Side-chain replacements in a minibinder against a bacterial dehydratase

The target was a bacterial dehydratase with the sequence: MFFDDLELGREWESLGRTITQSDIVNFAGVSGDFNPIHMDHEFAATTPFRQPIAHGLLVLSISSGLGLFAPPVRTIAFIQFKEWFFKEPVNIGDTIKVRCKILEIESNSRGRRGTVTWHRQVINQHGKVVQEGVTVTLVEGRGAKK

The starting minibinder had the sequence: GRELRAYAREKITFLGEPATIRAYARIDENGDIDPDALVVVVISESALSLTDDDITPKVEDGKVVVTITYDGETLTVTMTLEAVRKRQ

Structure prediction before any mutation:
């Protein structure tokens, strides 16, 4: 989809993805975040979480991939987060989806590109919003015709 | 021709939790809000999660009146949207 195909208030929901121990280990390796709350089962068992929790940024990163086809827009660049909140822990074995809603569309004067403002919610298998916020992306347009 | 737009952001407390209302609208050249191009979201800073079924926006007297109903509690907020300048 081009930004020209988008409408205010329109909403999409992604497929689900189950978060695994492998996801957490791989993200620790990529990010360098080896905090024991993510990595140490004995330490995590002593916390209110009682098991390792996924990195907040891992969940965010997975949600960006889930949103690739909800909707399948021609994204040029990620521009901004405008308020992102980490609301609930995500455990090994939890399944997440992403819900995206268009808040605002702003085209350039020639229609080549537009910025799209999204409400994004990451939702677990129990229907709880585990993360949410507002994102801004630069999206390809069909182009200007004069 | 570019569409004219308006926006407002309001911090609230609902069920003892901080949240932000964001309202986005298309406006005409007189600044009047198009009720068919009004989108409102409420984003809690906590575990509170609200959906479109919990949030009722309407246009009254040139303002956006947002009613939030969740878990038997109701909050009504009146917002004045400001026109958005594109060159900034």
């Amino acid at each position: 989809m081009f930004f020209d195909d988008l409408e205010l208030g329109r909403e999409w929901e992604s497929l689900g993805r189950t978060i695994t121990q492998s996801d957490i280990v791989n993200f620790a390796g990529v990010s360098g975040d080896f905090n024991p709350i993510h990595m140490d089962h004995e330490f995590a068992a002593t916390t209110p979480f009682r098991q390792p929790i996924a990195h907040g940024l891992l969940v965010l990163s997975i949600s960006s991939g889930l949103g690739l086809f909800a909707p399948p827009v021609r994204t040029i660049a990620f521009i901004q987060f405008k308020e992102w909140f980490f609301k609930e822990p995500v455990n090994i074995g939890d399944t997440i989806k992403v819900r995206c809603k268009i808040l605002e569309i702003e085209s350039n004067s020639r229609g080549r590109r537009g910025t799209v403002t999204w409400h994004r919610q990451v939702i677990n298998q129990h229907g709880k919003v585990v993360q949410e916020g507002v994102t801004v992306t630069l999206v390809e347009g069909r182009g200007a015709k004069k | 021709g570019r569409e004219l737009r308006a926006y407002a952001r309001e911090k609230i407390t609902f069920l003892g939790e901080p949240a932000t209302i964001r309202a986005y609208a298309r406006i005409d050249e007189n600044g009047d809000i198009d009720p068919d191009a009004l989108v409102v979201v409420v984003i809690s800073e906590s575990a509170l999660s609200l959906t479109d079924d919990d949030i009722t926006p309407k246009v009254e007297d040139g303002k956006v009146v947002v009613t939030i109903t969740y878990d038997g509690e109701t909050l009504t907020v009146t917002m004045t949207l400001e026109a958005v300048r594109k060159r900034q």

All structures were computed, and every binding outcome was inferred from them rather than measured.

Step 1. Relative to the parent sequence, R2N made the design an equivalent predicted binder. R2, in a loop at the binder's N-terminus, had only grazed target S107, and asparagine made no lasting contact. Binder S49 gained a hydrogen bond to the backbone of target V129, without evident benefit. The parent was retained.

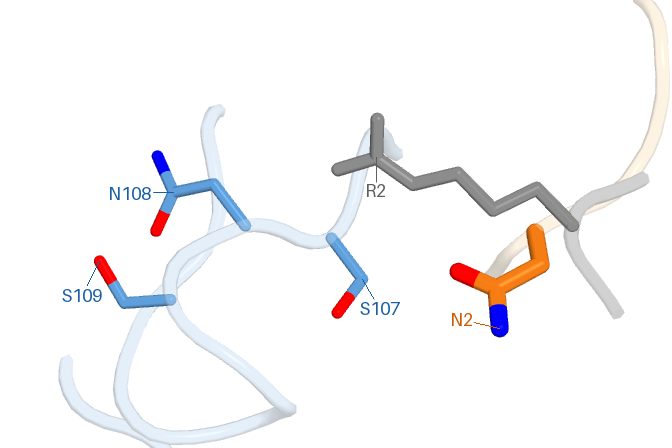
R2N near target S107, N108 and S109, with the old side chain gray, the new one orange and target residues blue. These views use one predicted model apiece and draw its polar contacts as dashes; a bond that most other predictions lack is treated as absent in the text.

Step 2. For the L48Q variant, modelled binding persisted essentially unchanged. Binder L48, in the loop after the third strand, had formed a backbone hydrogen bond with target K87, whereas glutamine only brushed that residue. This bond appeared dispensable on its own, and the parent was kept.

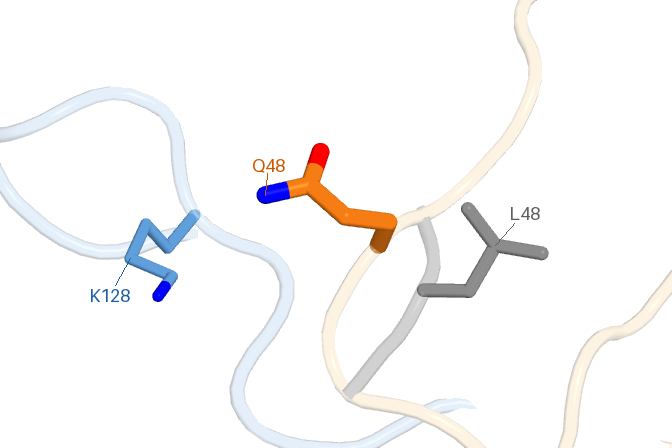
L48Q beside target K128.

Step 3. What R2K and R22L together produced was virtually unaltered predicted binding. Lysine gave up the marginal contact with target S107. In the binder's second strand, R22 had formed a salt bridge with target E83 and rested against V134, while the shorter, uncharged leucine scarcely reached V134. New contacts elsewhere, including hydrogen bonds from binder R26 and S44 to target I105 and E132, may have offset the loss. Neither replacement was kept.

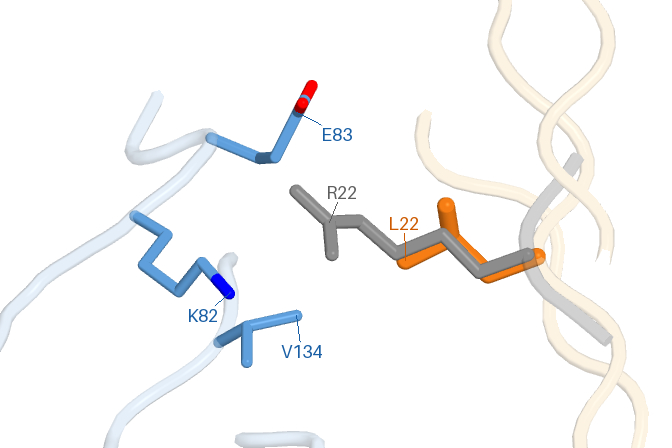
R22L with target K82, E83 and V134.

Step 4. Predicted binding after T20I remained comparable. Threonine, in the binder's second strand, had made only slight contact with target E83, whereas isoleucine packed against both E83 and F85. A hydrophobic side chain is a reasonable neighbor for a phenyl ring, but the added packing brought no clear advantage, and the parent stood.

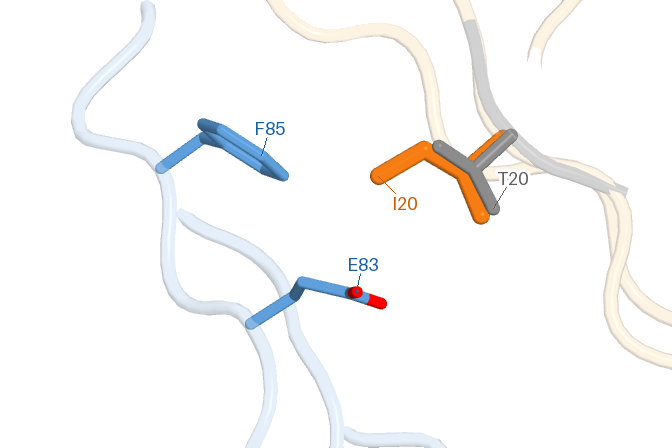
T20I with target E83 and F85.

Step 5. The binder bearing R2Q was predicted to engage the target about as tightly as the parent. Like asparagine and lysine, glutamine lost the faint contact with target S107. Binder position 2 therefore seemed to contribute little, and the parent was unchanged.

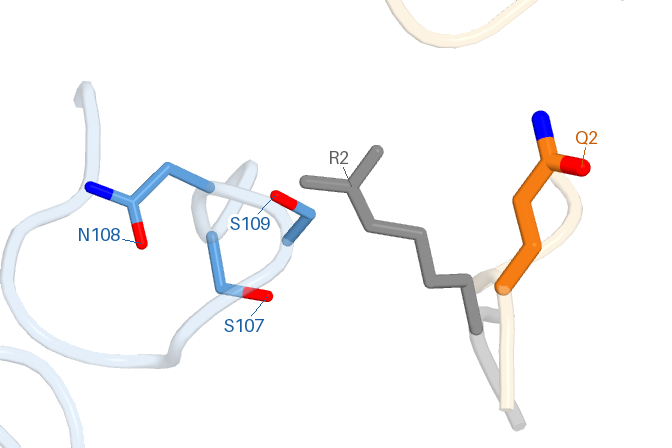
R2Q near target S107, N108 and S109.

Step 6. The I43F variant was set against the parent, and its predicted binding was far inferior. I43, in the binder's third strand, had nestled among target F85, H119, E132 and G133. With phenylalanine, the complex could not be modelled reliably. The rigid, larger ring probably did not fit a site suited to a branched aliphatic side chain, and isoleucine was retained.

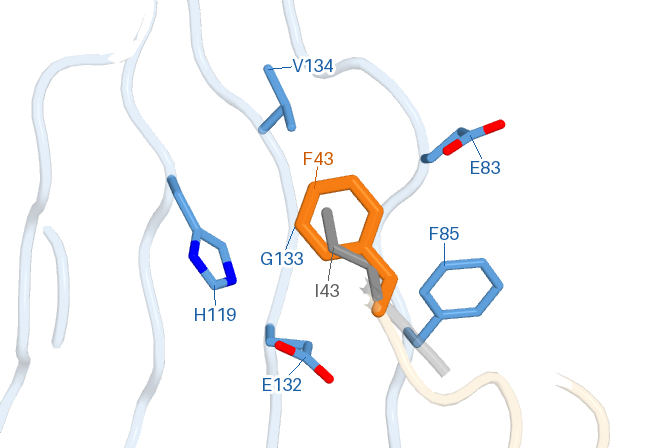
I43F with target E83, F85, H119, E132, G133 and V134.

Step 7. Relative to the parent, R5H with R22M made the design a much poorer predicted binder, with no dependable placement on the target. R5, in the binder's first strand, had lain against target E104 and E106 and formed salt bridges with both. Histidine is shorter and mostly neutral, and methionine could not preserve the salt bridge from binder position 22 to target E83. Since step 3 had tolerated the loss of R22, suspicion fell on R5H, although it was not tested alone. The pair was discarded.

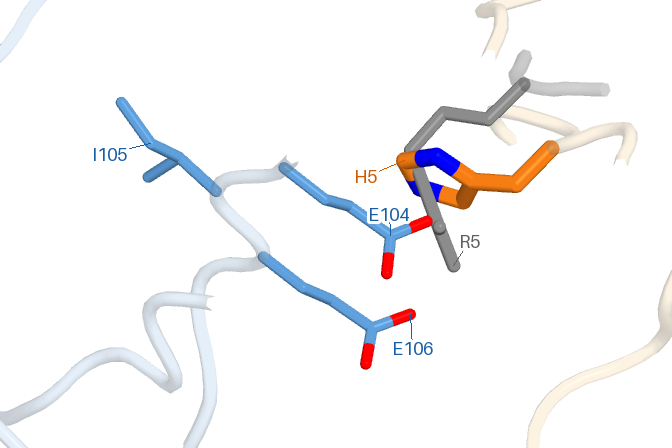
R5H with target E104, I105 and E106.

Step 8. For the variant combining Y24F and A47L, computed binding deteriorated. Y24, in the binder's second strand, had packed against target L103 and E104, but phenylalanine, lacking the hydroxyl, retained only L103. In the binder's loop, leucine at position 47 pressed against target K87 and E88, which alanine had hardly reached, and binder R22 lost its contact with target V134. The lost packing or the hydrophobic bulk beside charged residues could have been responsible. Neither replacement was adopted.

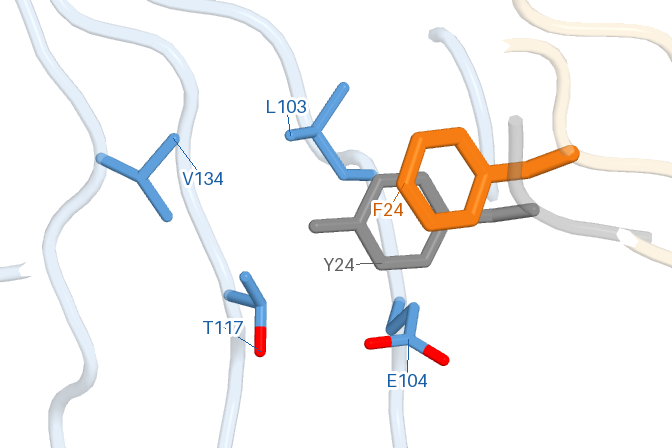
Y24F with target L103, E104, T117 and V134.

Step 9. What R5Q and I43A together produced was far weaker predicted binding, and no trustworthy model of the complex. Glutamine removed the charge that had paired with target E104 and E106, while alanine removed most of the side chain lying against target F85 and H119. Both losses were plausible causes and could not be separated. The parent was retained.

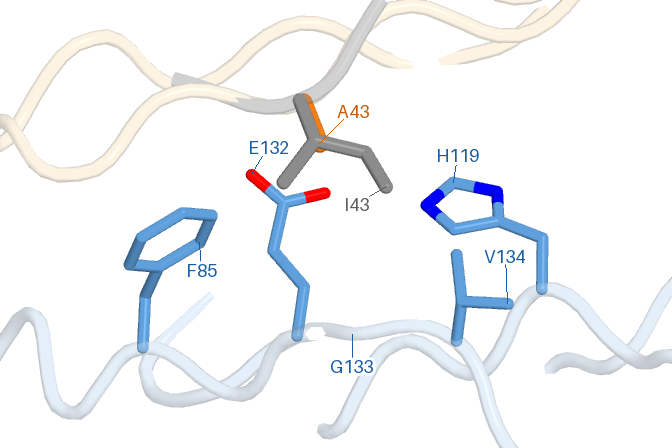
I43A with target F85, H119, E132, G133 and V134.

Step 10. Predicted binding after V41S improved. Valine, in the binder's third strand, had packed against target L103 and H119. Serine stayed against H119 and formed hydrogen bonds with it and with target K101, suggesting that a small hydroxyl suited these polar neighbors better than a purely hydrophobic group. Binder R26 also gained a salt bridge with target E104 and a hydrogen bond to the I105 backbone. This variant became the parent.

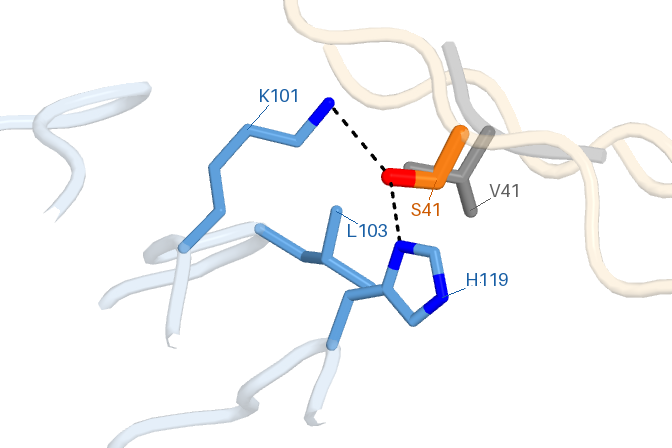
V41S with target K101, L103 and H119.

Step 11. The binder bearing V39A was predicted to engage the target more tightly than the new parent. Valine, also in the third strand, had contacted target L8, G9, K101 and L103, whereas alanine kept only the leucines. Meanwhile, binder D52 packed against target E11, and binder D53 formed a salt bridge with target R99. The smaller side chain may have let the binder settle more favorably, despite making fewer contacts itself. V39A was carried forward with V41S.

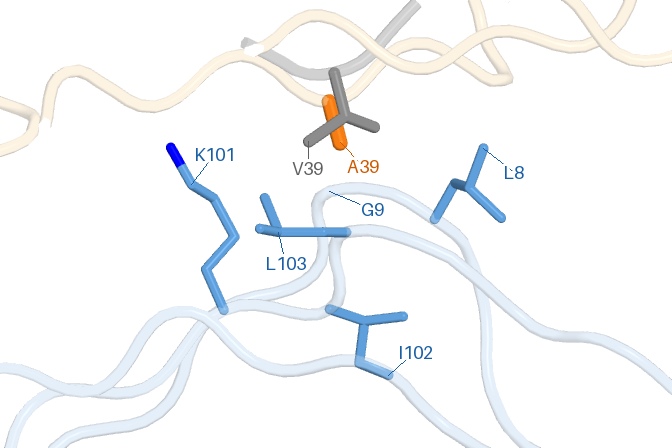
V39A with target L8, G9, K101, I102 and L103.

Step 12. The variant with A47S and L48E was set against the parent, and its modelled binding was far inferior. Serine gained a hydrogen bond with target E88, but glutamate lost the backbone bond to target K87. The disturbance extended into the third strand, where binder S41 lost its hydrogen bonds to target K101 and H119, and binder S44 its backbone bond to target E132. Because L48Q had lost the K87 bond harmlessly, these more distant losses seemed the likelier explanation. Both replacements were dropped.

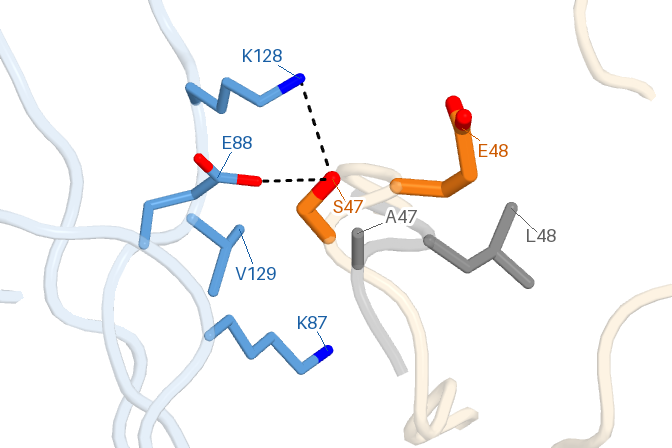
A47S and L48E with target K87, E88, K128 and V129.

Step 13. Relative to the parent, R22L with D52S made the design a better predicted binder. Leucine again forfeited the salt bridge with target E83, and only lightly touched E83, L103 and V134, while binder I43 gained packing against E83. D52, in the binder's loop, had formed a salt bridge with target K101 but lay close to the like charge of target E11. Serine formed hydrogen bonds with both. Relief of that repulsion was a plausible source of the gain, although D52S was not tested alone. Both replacements entered the parent.

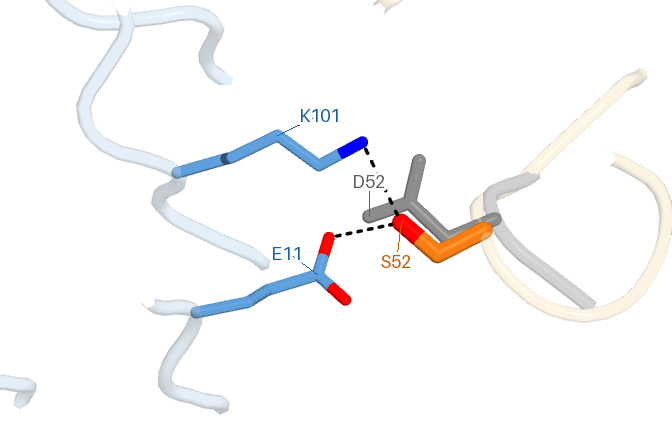
D52S with target E11 and K101.

Step 14. For the variant with S46A and K86A, predicted binding persisted at about the same level. Alanine at binder loop position 46 preserved the backbone hydrogen bond with target K87, which evidently did not require a hydroxyl. K86, near the binder's C-terminus, had merely skimmed target E106, and alanine made no sustained contact. Binder S49 gained packing against target K128, while binder I43 lost that against target F85. The parent was kept.

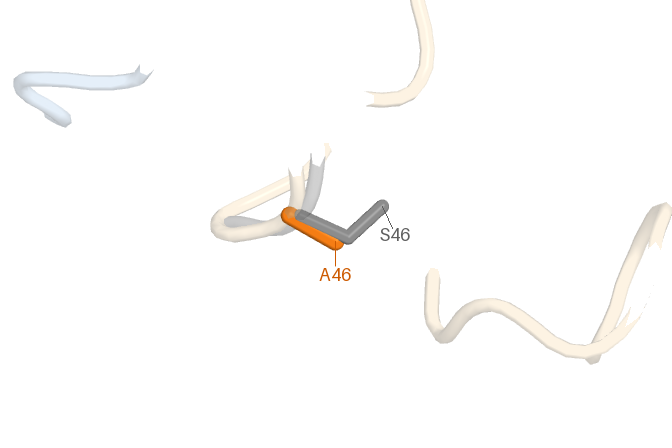
S46A, with no target residue close enough to be drawn.

Step 15. What R26H and S41L together produced was much weaker predicted binding, with no reliable arrangement of the complex. R26, in the binder's second strand, had rested on target L8, paired with E104 and bonded to the I105 backbone, a span that histidine was unlikely to cover. Leucine could not reproduce the serine's hydrogen bonds to target K101 and H119, and may have crowded them. Either replacement could have been responsible, and neither was kept.

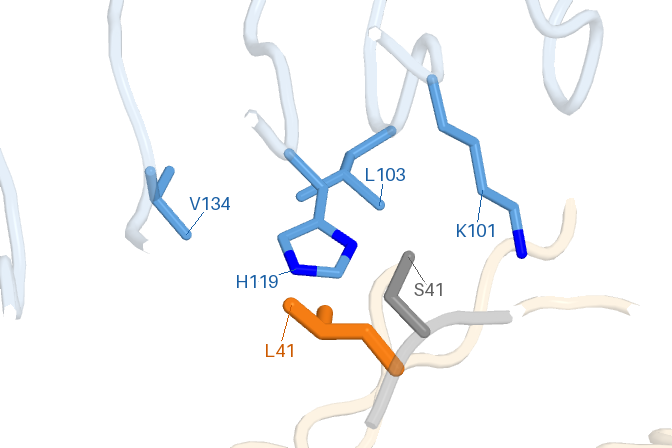
S41L with target K101, L103, H119 and V134.

Step 16. Computed binding after E3Y and L48E deteriorated. E3, near the binder's N-terminus, had only grazed target I105, and tyrosine found no stable partner. Glutamate lost the backbone bond to target K87 and just reached K128, while binder I43 lost contact with target E83. These small changes did not readily explain the result. Both variants containing L48E had fared worse, unlike L48Q, which cast suspicion on the negative charge without isolating it. The parent was retained.

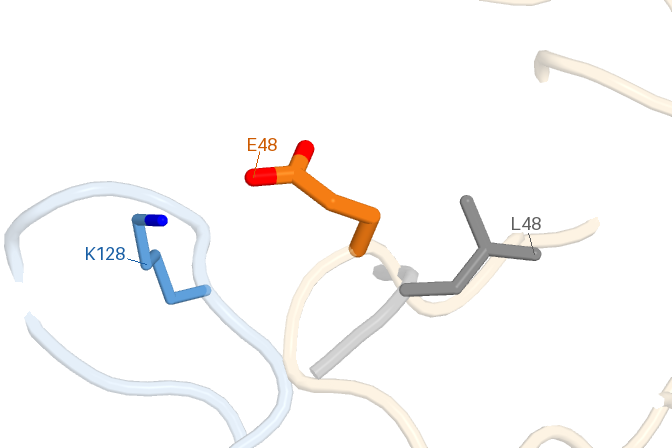
L48E beside target K128.

The best design arose in step 13 and carried R22L, V39A, V41S and D52S. Its interface was modelled with confidence, and its predicted binding was far better than that of the starting design. Its sequence was: GRELRAYAREKITFLGEPATILAYARIDENGDIDPDALAVSVISESALSLTSDDITPKVEDGKVVVTITYDGETLTVTMTLEAVRKRQ

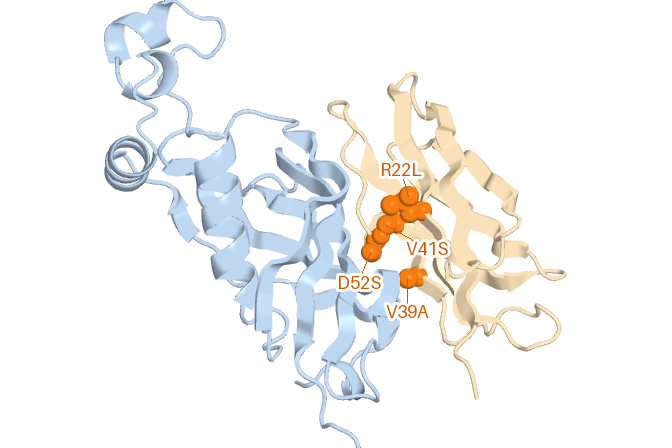
The whole final complex, with the target pale blue, the binder pale orange and side chains differing from the start shown as orange spheres.

For this target, the predictions favored a binder whose third strand carried closely fitted side chains: alanine at position 39 against target L8 and L103, serine at 41 bonding to target K101 and H119, and isoleucine at 43 against target F85, H119 and E132. Beyond that strand, the favored design bonded to target K87 through its backbone, placed a neutral hydroxyl at position 52 between target E11 and K101, and paired binder D53 with target R99. It met the target's acidic residues with arginines, R5 at E104 and E106, R26 at E104 and R9 at E83, and laid binder Y24 against target L103 and E104. Binder positions 2, 20, 46 and 86 tolerated the replacements tried, and arginine was not essential at 22.

The predictions argued most directly against phenylalanine at binder position 43. On the weaker evidence of paired replacements, they also disfavored removing R5, R26 or the Y24 hydroxyl, shrinking I43, placing leucine at 41 or 47, and having an acidic residue at 48 or 52.